# Fitting a helical minibinder to a STAS domain

The starting design is a 71-residue minibinder that lays its second helix across a STAS domain-containing protein from Actinocrinis.

Target: MPLDPPASADSGPFDCRVVRDDTAAAVLAACGEIDLSTRDRLLAALTSLFSDRRPLLLDLSQVTFIDCSALRVLQTVHRAHDRFAVVAPSPPVQRLLHLAGARVTVYEGPDAALRALATDRPP

Starting design: MREEIVRELEEAFKTAEPKVRPDILYLIASLENDIGSGKKRFEAIEKRAREKGASEEYLEALKRIKKGYVN

In silico complex, binder last:
């Protein structure tokens, strides 16, 4: 008779989750690999949170791989939202962003991003 | 052709109401990056705009831009 607890849900490759969605900020966390097969799901999630009235942050801390096709998607979002930023990219992802000359804003974490991107926008 | 359509959609995005800006951005990014079926996504965005009660001006702009895309 097995006494082991059920295994954690198989993390599988790509997933993304809304971490914060309020008037101060929207934060989307992604994990796994972002490439030709998954970038559409990332795009859909980012655009669903899009608002000019608040920062939009993409947390890449659990992303293990991102390719150039996915980086171009992020650049399109960056062009449309001047308070869009990537936070906490892993060292290999940060190196790829740097080597590719990606024109996206990067912060070490969400607190640093919010301090830099806060805007007083009364209703 | 595609570049022209994207440019026209970007102009519409600049003046779009907040409730439809996420949808048109999704379409712009999809077309610019060759993600999915452009025709199907354009039609989905038109449907969403009507469901969200977008202005008639915006709906007509989408229709004009779409005509240039599929023809």
């Amino acid at each position: 008779m097995p006494l082991d607890p059920p295994a954690s849900a198989d993390s599988g490759p790509f997933d993304c989750r809304v971490v914060r969605d309020d008037t101060a900020a929207a934060v989307l966390a992604a994990c796994g690999e972002i490439d030709l097969s998954t970038r559409d799901r990332l795009l859909a999630a980012l655009t669903s949170l899009f608002s000019d009235r608040r920062p939009l942050l993409l947390d890449l801390s659990q992303v293990t791989f991102i390719d150039c096709s996915a980086l171009r998607v992020l650049q399109t979002v960056h062009r449309a939202h001047d308070r869009f930023a990537v936070v906490a990219p892993s060292p290999p992802v940060q190196r790829l962003l740097h080597l590719a000359g990606a024109r996206v804003t990067v912060y070490e974490g969400p607190d640093a991003a919010l301090r830099a991107l806060a805007t007083d926008r009364p209703p | 052709m595609r570049e022209e359509i994207v440019r026209e959609l970007e102009e519409a995005f600049k003046t779009a109401e907040p409730k439809v800006r996420p949808d048109i951005l999704y379409l712009i990014a999809s077309l610019e990056n060759d993600i999915g079926s452009g025709k199907k996504r354009f039609e989905a965005i038109e449907k969403r705009a009507r469901e969200k009660g977008a202005s008639e001006e915006y709906l007509e702009a989408l229709k004009r831009i779409k005509k240039g895309y599929v023809n």

Along that helix, Leu25, Tyr26 and Ala29 cover a patch that includes the target's Leu43, Thr47 and Phe50, with hydrogen bonds and salt bridges around it. Every structure here, and every gain or loss in binding, is a computational estimate rather than a measurement. Each step makes several replacements in the parent, the best design so far. Residues belong to the binder unless marked as the target's.

## The central helix and its flanks

Arg21 and Glu32 form salt bridges with target Asp52 and Arg79, while Asn33 hydrogen-bonds to target Arg39 and Thr76. Is the design a worse binder after R21N, E32N and N33L?

Yes, it is predicted to bind far worse, with no reliable placement on the target. Leucine's side chain cannot hydrogen-bond and asparagine is uncharged, so lost polar pairing may contribute.

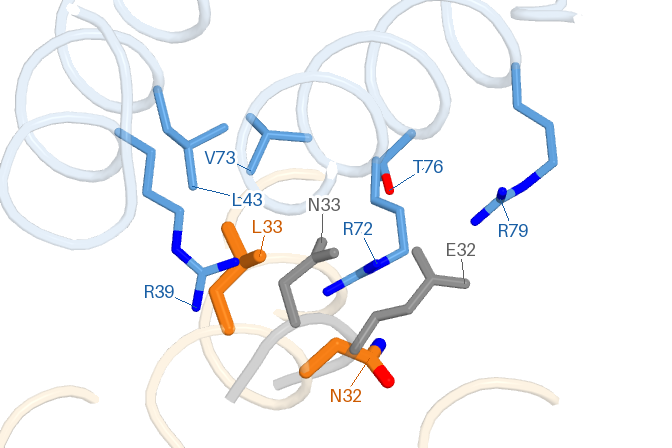
N33L and E32N on the parent's pose, with old side chains gray, new ones orange, and target residues, including Arg39, Thr76 and Arg79, blue. Dashes in these pictures mark polar contacts in a single prediction; only those that persist from model to model count as bonds in the text.

Leu25 rests on target Thr47, Phe50 and Ala80, while Pro22 and Ser30 only graze the surface. Is the P22G, L25F, S30Q variant tighter or looser than its parent?

Much looser, by prediction, and its position is uncertain. Phenylalanine may crowd leucine's site, or glycine may loosen the helix.

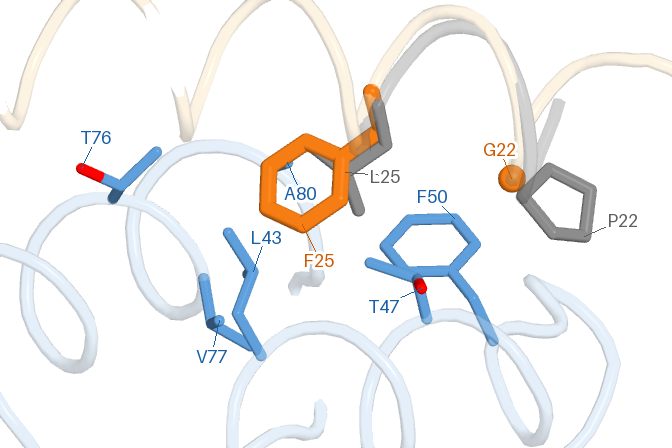
L25F and P22G, with target Thr47, Phe50 and Ala80.

Phe13, from the first helix, joins Leu25 on target Phe50 and Ala80, and Glu32 pairs with target Arg79. Do F13M, L25H and E32Q give better affinity?

No, computed affinity is far poorer, and no dependable complex emerges. Polar histidine plausibly suits this greasy patch badly, especially with a neighboring ring removed.

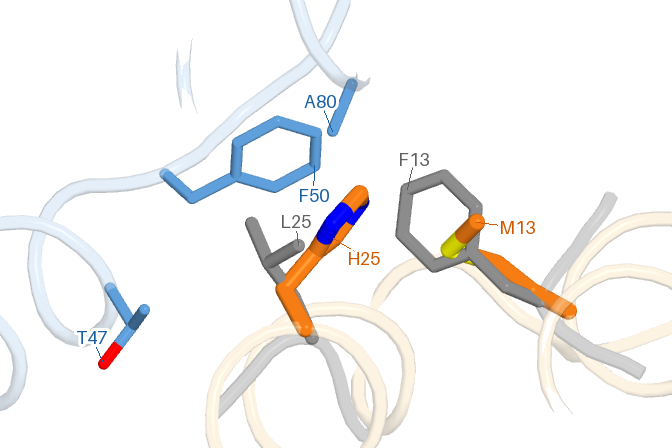
L25H and F13M on the parent's pose, with target Thr47, Phe50 and Ala80.

In the loop after the central helix, Ile35 lies against target Arg39 and Asp40, and Asp34 brushes that arginine. Val20 has no lasting contact. Might V20I, D34G and I35R be expected to impair binding?

Yes, much poorer binding is expected. The new contacts are unresolved, but arginine at 35 could be repelled by target Arg39.

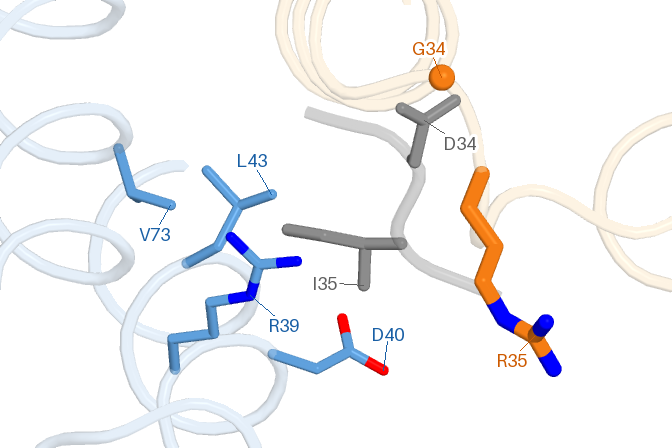
I35R and D34G on the parent's pose, with target Arg39 and Asp40.

Ala29 nestles against target Leu43 and Thr76, a turn along from where Leu25 meets target Phe50. Leu59 and Ala61 lie off the interface. With L25I, A29L, L59I and A61V, would you call the binder stronger or weaker?

Far weaker in the prediction, with no convincing fit. All four remain hydrophobic, which suggests that shape matters: leucine may overfill alanine's space.

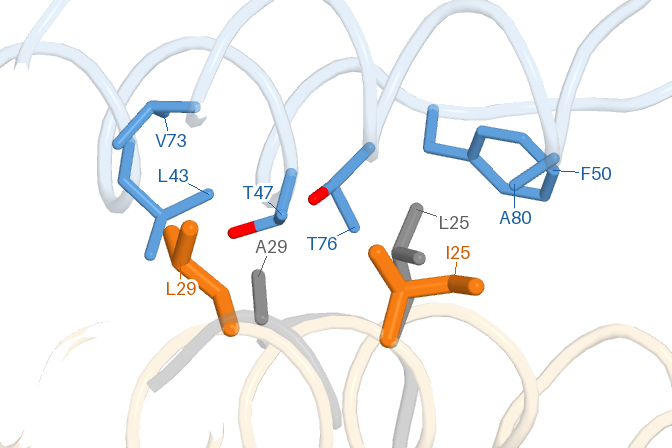
L25I and A29L on the parent's pose, with target Leu43, Phe50 and Thr76.

Of Met1, Asp34, Gly36 and Leu59, only Asp34 even skims the target, at its Arg39. Is binding worse after M1S, D34E, G36R and L59I?

Yes, modelled binding is far worse, and the complex is poorly defined. The old contacts do not explain this, though the loop may change shape.

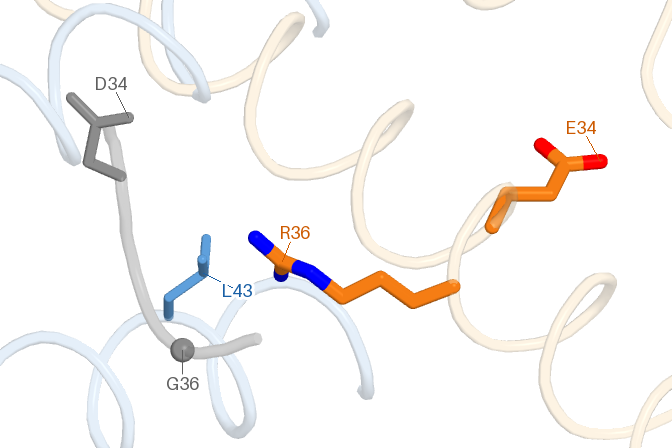
D34E and G36R on the parent's pose, with target Leu43.

Phe13 leans on target Phe50, which Pro22 grazes. Ile35 meets target Arg39 and Asp40, and Glu46 has no target partner. Is the F13L, P22E, I35R, E46M variant tighter or looser?

It is predicted to be much looser and cannot be placed with confidence. Arginine at 35 is again a suspect, though never tested alone.

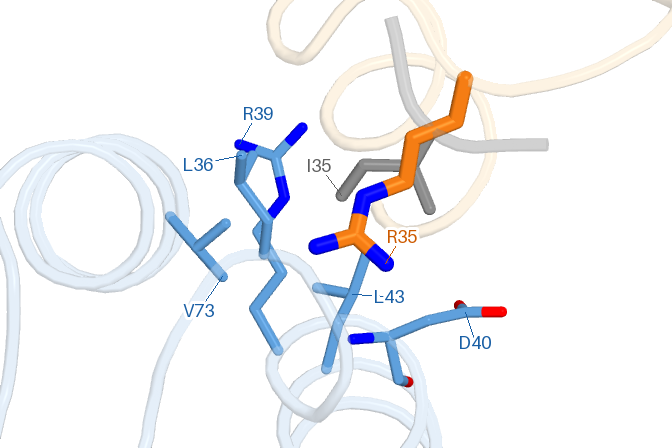
I35R on the parent's pose, with target Arg39, Asp40 and Leu43.

Arg21 and Leu25 both touch target Phe50. Tyr26 covers target Leu43, Ala44 and Thr47 and, like Arg41, bonds with target Asp40. Do R21N, L25Y, Y26S and R41H improve affinity?

No, predicted affinity drops sharply, leaving the geometry in doubt. Serine probably uncovers the surface under Tyr26, while tyrosine may be too large at 25.

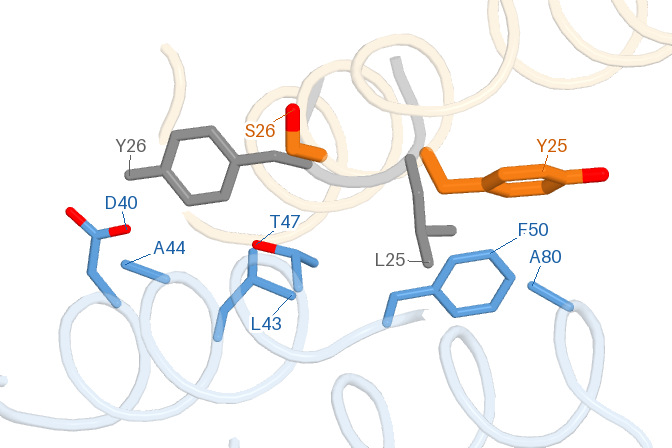
L25Y and Y26S on the parent's pose, with target Leu43, Ala44, Thr47 and Phe50.

Asn33 engages target Arg39, Val73 and Thr76, whereas Pro22, Ser30 and Asp34 make only glancing contact. Might the P22A, S30E, N33A, D34T variant bind more poorly?

Yes, far poorer binding is expected, without a settled arrangement. Alanine likely cannot replace asparagine's hydrogen bonding and packing. The starting design is still the parent.

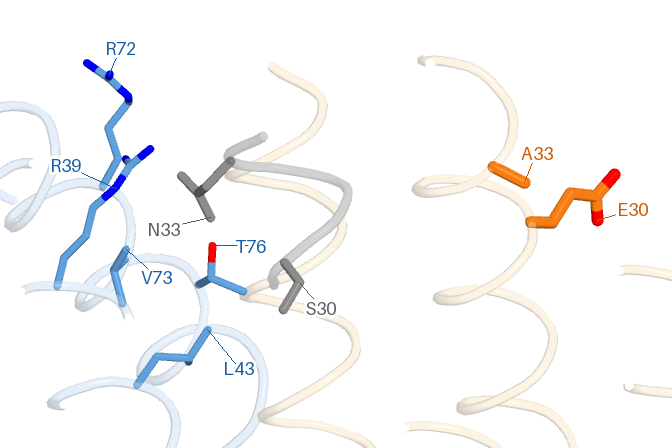
N33A and S30E on the parent's pose, with target Arg39, Val73 and Thr76.

## Around the target's Phe50 and Thr76

Arg21 lies on target Phe50 and pairs with target Asp52, while Glu46, Lys47 and Ala61 make no sustained contact. Would R21M, E46K, K47E and A61V make a stronger or weaker binder?

Stronger, by prediction, and this becomes the parent. Met21 packs against both target residues without the salt bridge. Glu32 gains packing on target Thr76, while Phe13 and Leu25 lose theirs on target Ala80. Flexible, nonpolar methionine plausibly suits the aromatic ring, though the other replacements may share the credit.

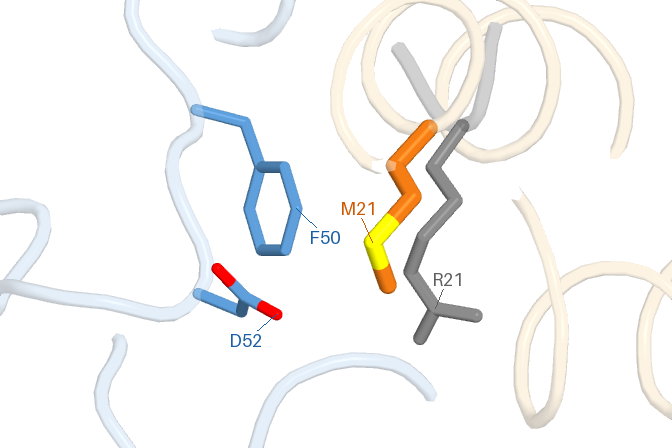
R21M, with target Phe50 and Asp52.

Ala29 and Glu32 both sit against target Thr76, and Val6 just reaches target Arg79. Is binding worse than the new parent's after V6Q, A29W and E32W?

Yes, it is computed to be far worse, with no trustworthy docking. Two bulky tryptophans probably keep the helix from seating.

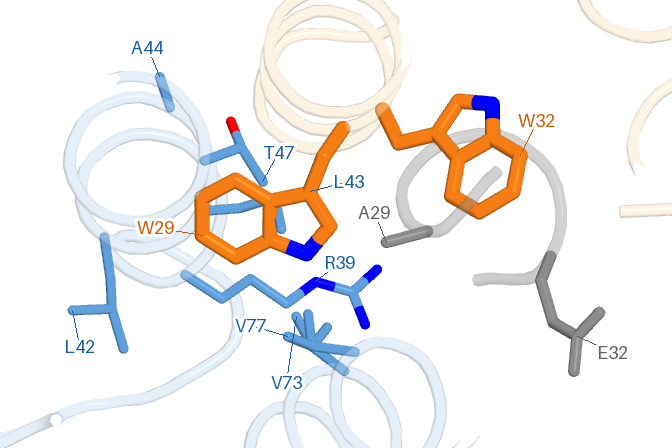
A29W and E32W on the parent's pose, with target Leu43, Thr47 and Val73.

Glu10 and Glu32 pair with target Arg79, Ala29 touches target Leu43 and Thr76, and Ile35 rests on target Arg39 and Asp40. Is the E10N, A29T, E32L, I35T variant tighter or looser?

Much looser in the model, and its contacts are unclear. Branched threonine may crowd position 29, and target Arg79 loses both acidic partners.

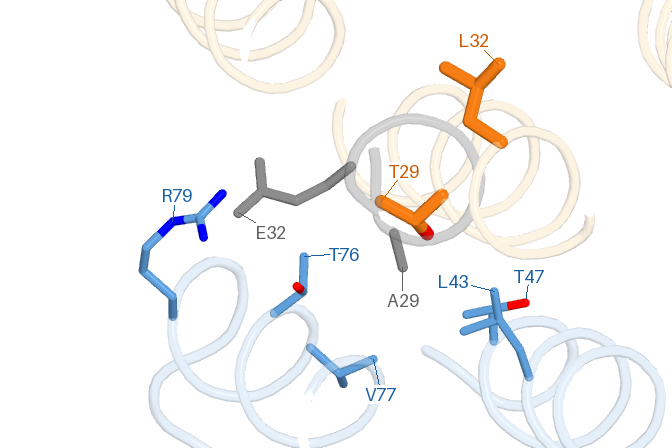
A29T and E32L on the parent's pose, with target Leu43, Thr76 and Arg79.

Leu25 covers target Thr47 and Phe50, Ala29 meets target Leu43, and Arg41 pairs with target Asp40. Do L25D, A29G and R41K bring better affinity?

No, expected affinity is far poorer, and no clear binding mode appears. Burying aspartate is likely costly, and glycine removes packing while tending to destabilize helices.

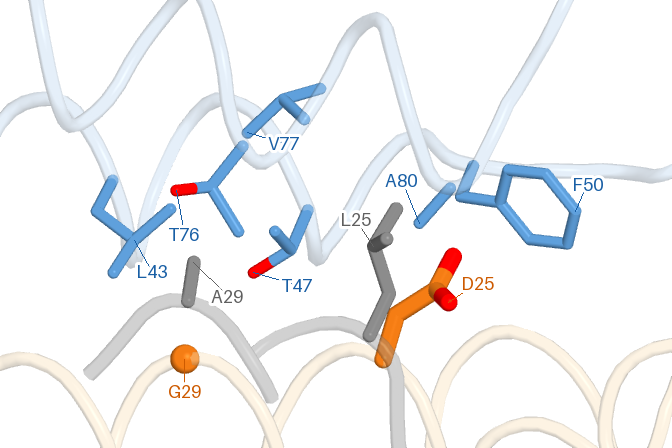
L25D and A29G on the parent's pose, with target Leu43, Thr47 and Phe50.

## The charged rim and the loop

Glu10 forms a salt bridge with target Arg79, while Ser37 and Gly38 have no stable contacts. Might E10K, S37V and G38P be expected to weaken binding?

No, predicted binding improves, and all three are carried forward. None of the new residues steadily touches the target. Phe13 regains target Ala80, but Tyr26 and Arg41 lose their bonds to target Asp40, and Glu32 its packing on target Thr76. These contacts do not explain the gain; proline may stiffen the loop.

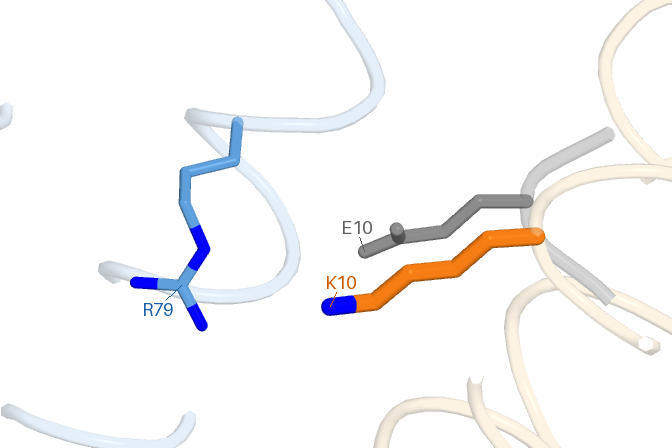
E10K, with target Arg79.

Arg41 now only brushes target Ala44, and Met1, Gly36 and Glu43 hold no target contact. With M1S, G36P, R41K and E43R, would you call the result stronger or weaker?

Stronger, as computed, so it becomes the parent. Lys41 brushes the same alanine and the others remain unengaged. Any benefit is probably indirect, perhaps from another proline restraining the loop.

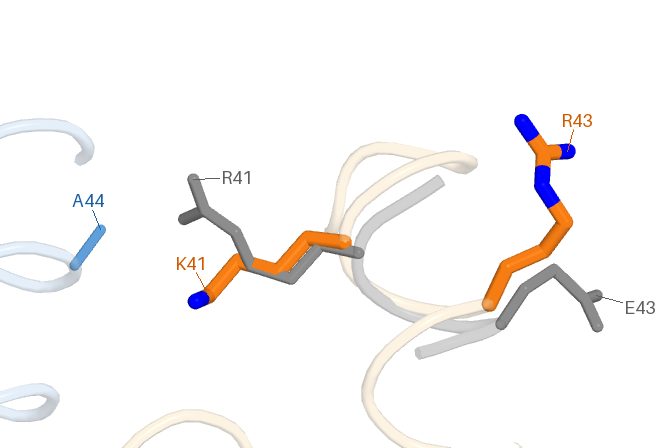
R41K and E43R, with target Ala44.

Leu25 and Tyr26 together cover target Leu43, Ala44, Thr47 and Phe50. Ile35 presses on target Arg39, which Asp34 grazes. Is the binder worse after L25M, Y26Q, D34G and I35L?

Yes, it is predicted to bind far worse, with no secure orientation, so the parent stays. Losing tyrosine's broad ring is a plausible cause.

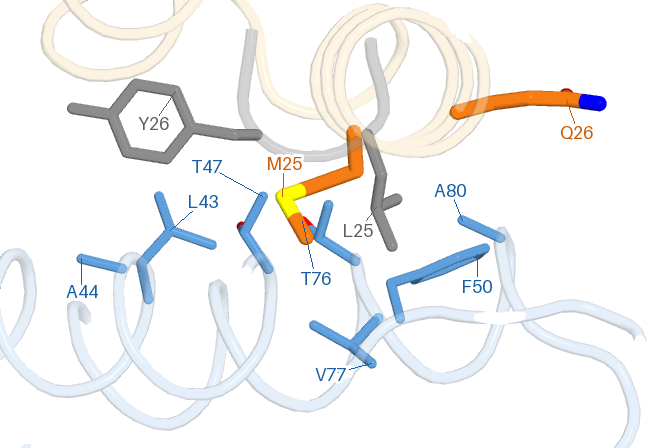
L25M and Y26Q, with target Leu43, Ala44, Thr47 and Phe50.

## The whole interface

The best design carries M1S, E10K, R21M, G36P, S37V, G38P, R41K, E43R, E46K, K47E and A61V, and is predicted to bind far better than the start, through a confidently modelled interface.

Final design: SREEIVRELKEAFKTAEPKVMPDILYLIASLENDIPVPKKKFRAIKERAREKGASEEYLEVLKRIKKGYVN

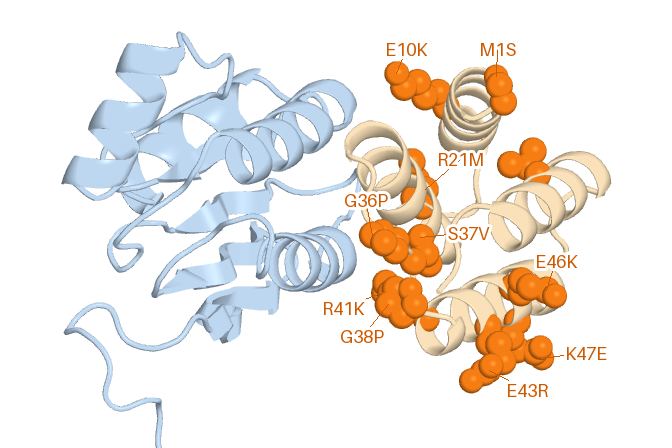
The final complex, with the target pale blue, the binder pale orange and side chains that differ from the start as orange spheres.

What does this target want? The predictions favor nonpolar side chains around its Phe50, supplied by Phe13, Met21, Pro22 and Leu25. They favor aromatic Tyr26 over target Leu43, Ala44 and Thr47, with small Ala29 alongside. Farther on, polar Glu32 and Asn33 hydrogen-bond to target Thr76, Glu32 pairs with target Arg79, and hydrophobic Ile35 lies against target Arg39 and Asp40.

The salt bridges from positions 10, 21 and 41 appear dispensable, and loop prolines at 36 and 38 accompany predicted gains. Because replacements come in groups, each preference is an inference. Still, the predictions argue against rings or charge at 25, losing the ring at 26, resizing Ala29, removing hydrogen-bonding groups at 32 and 33, and placing arginine at 35.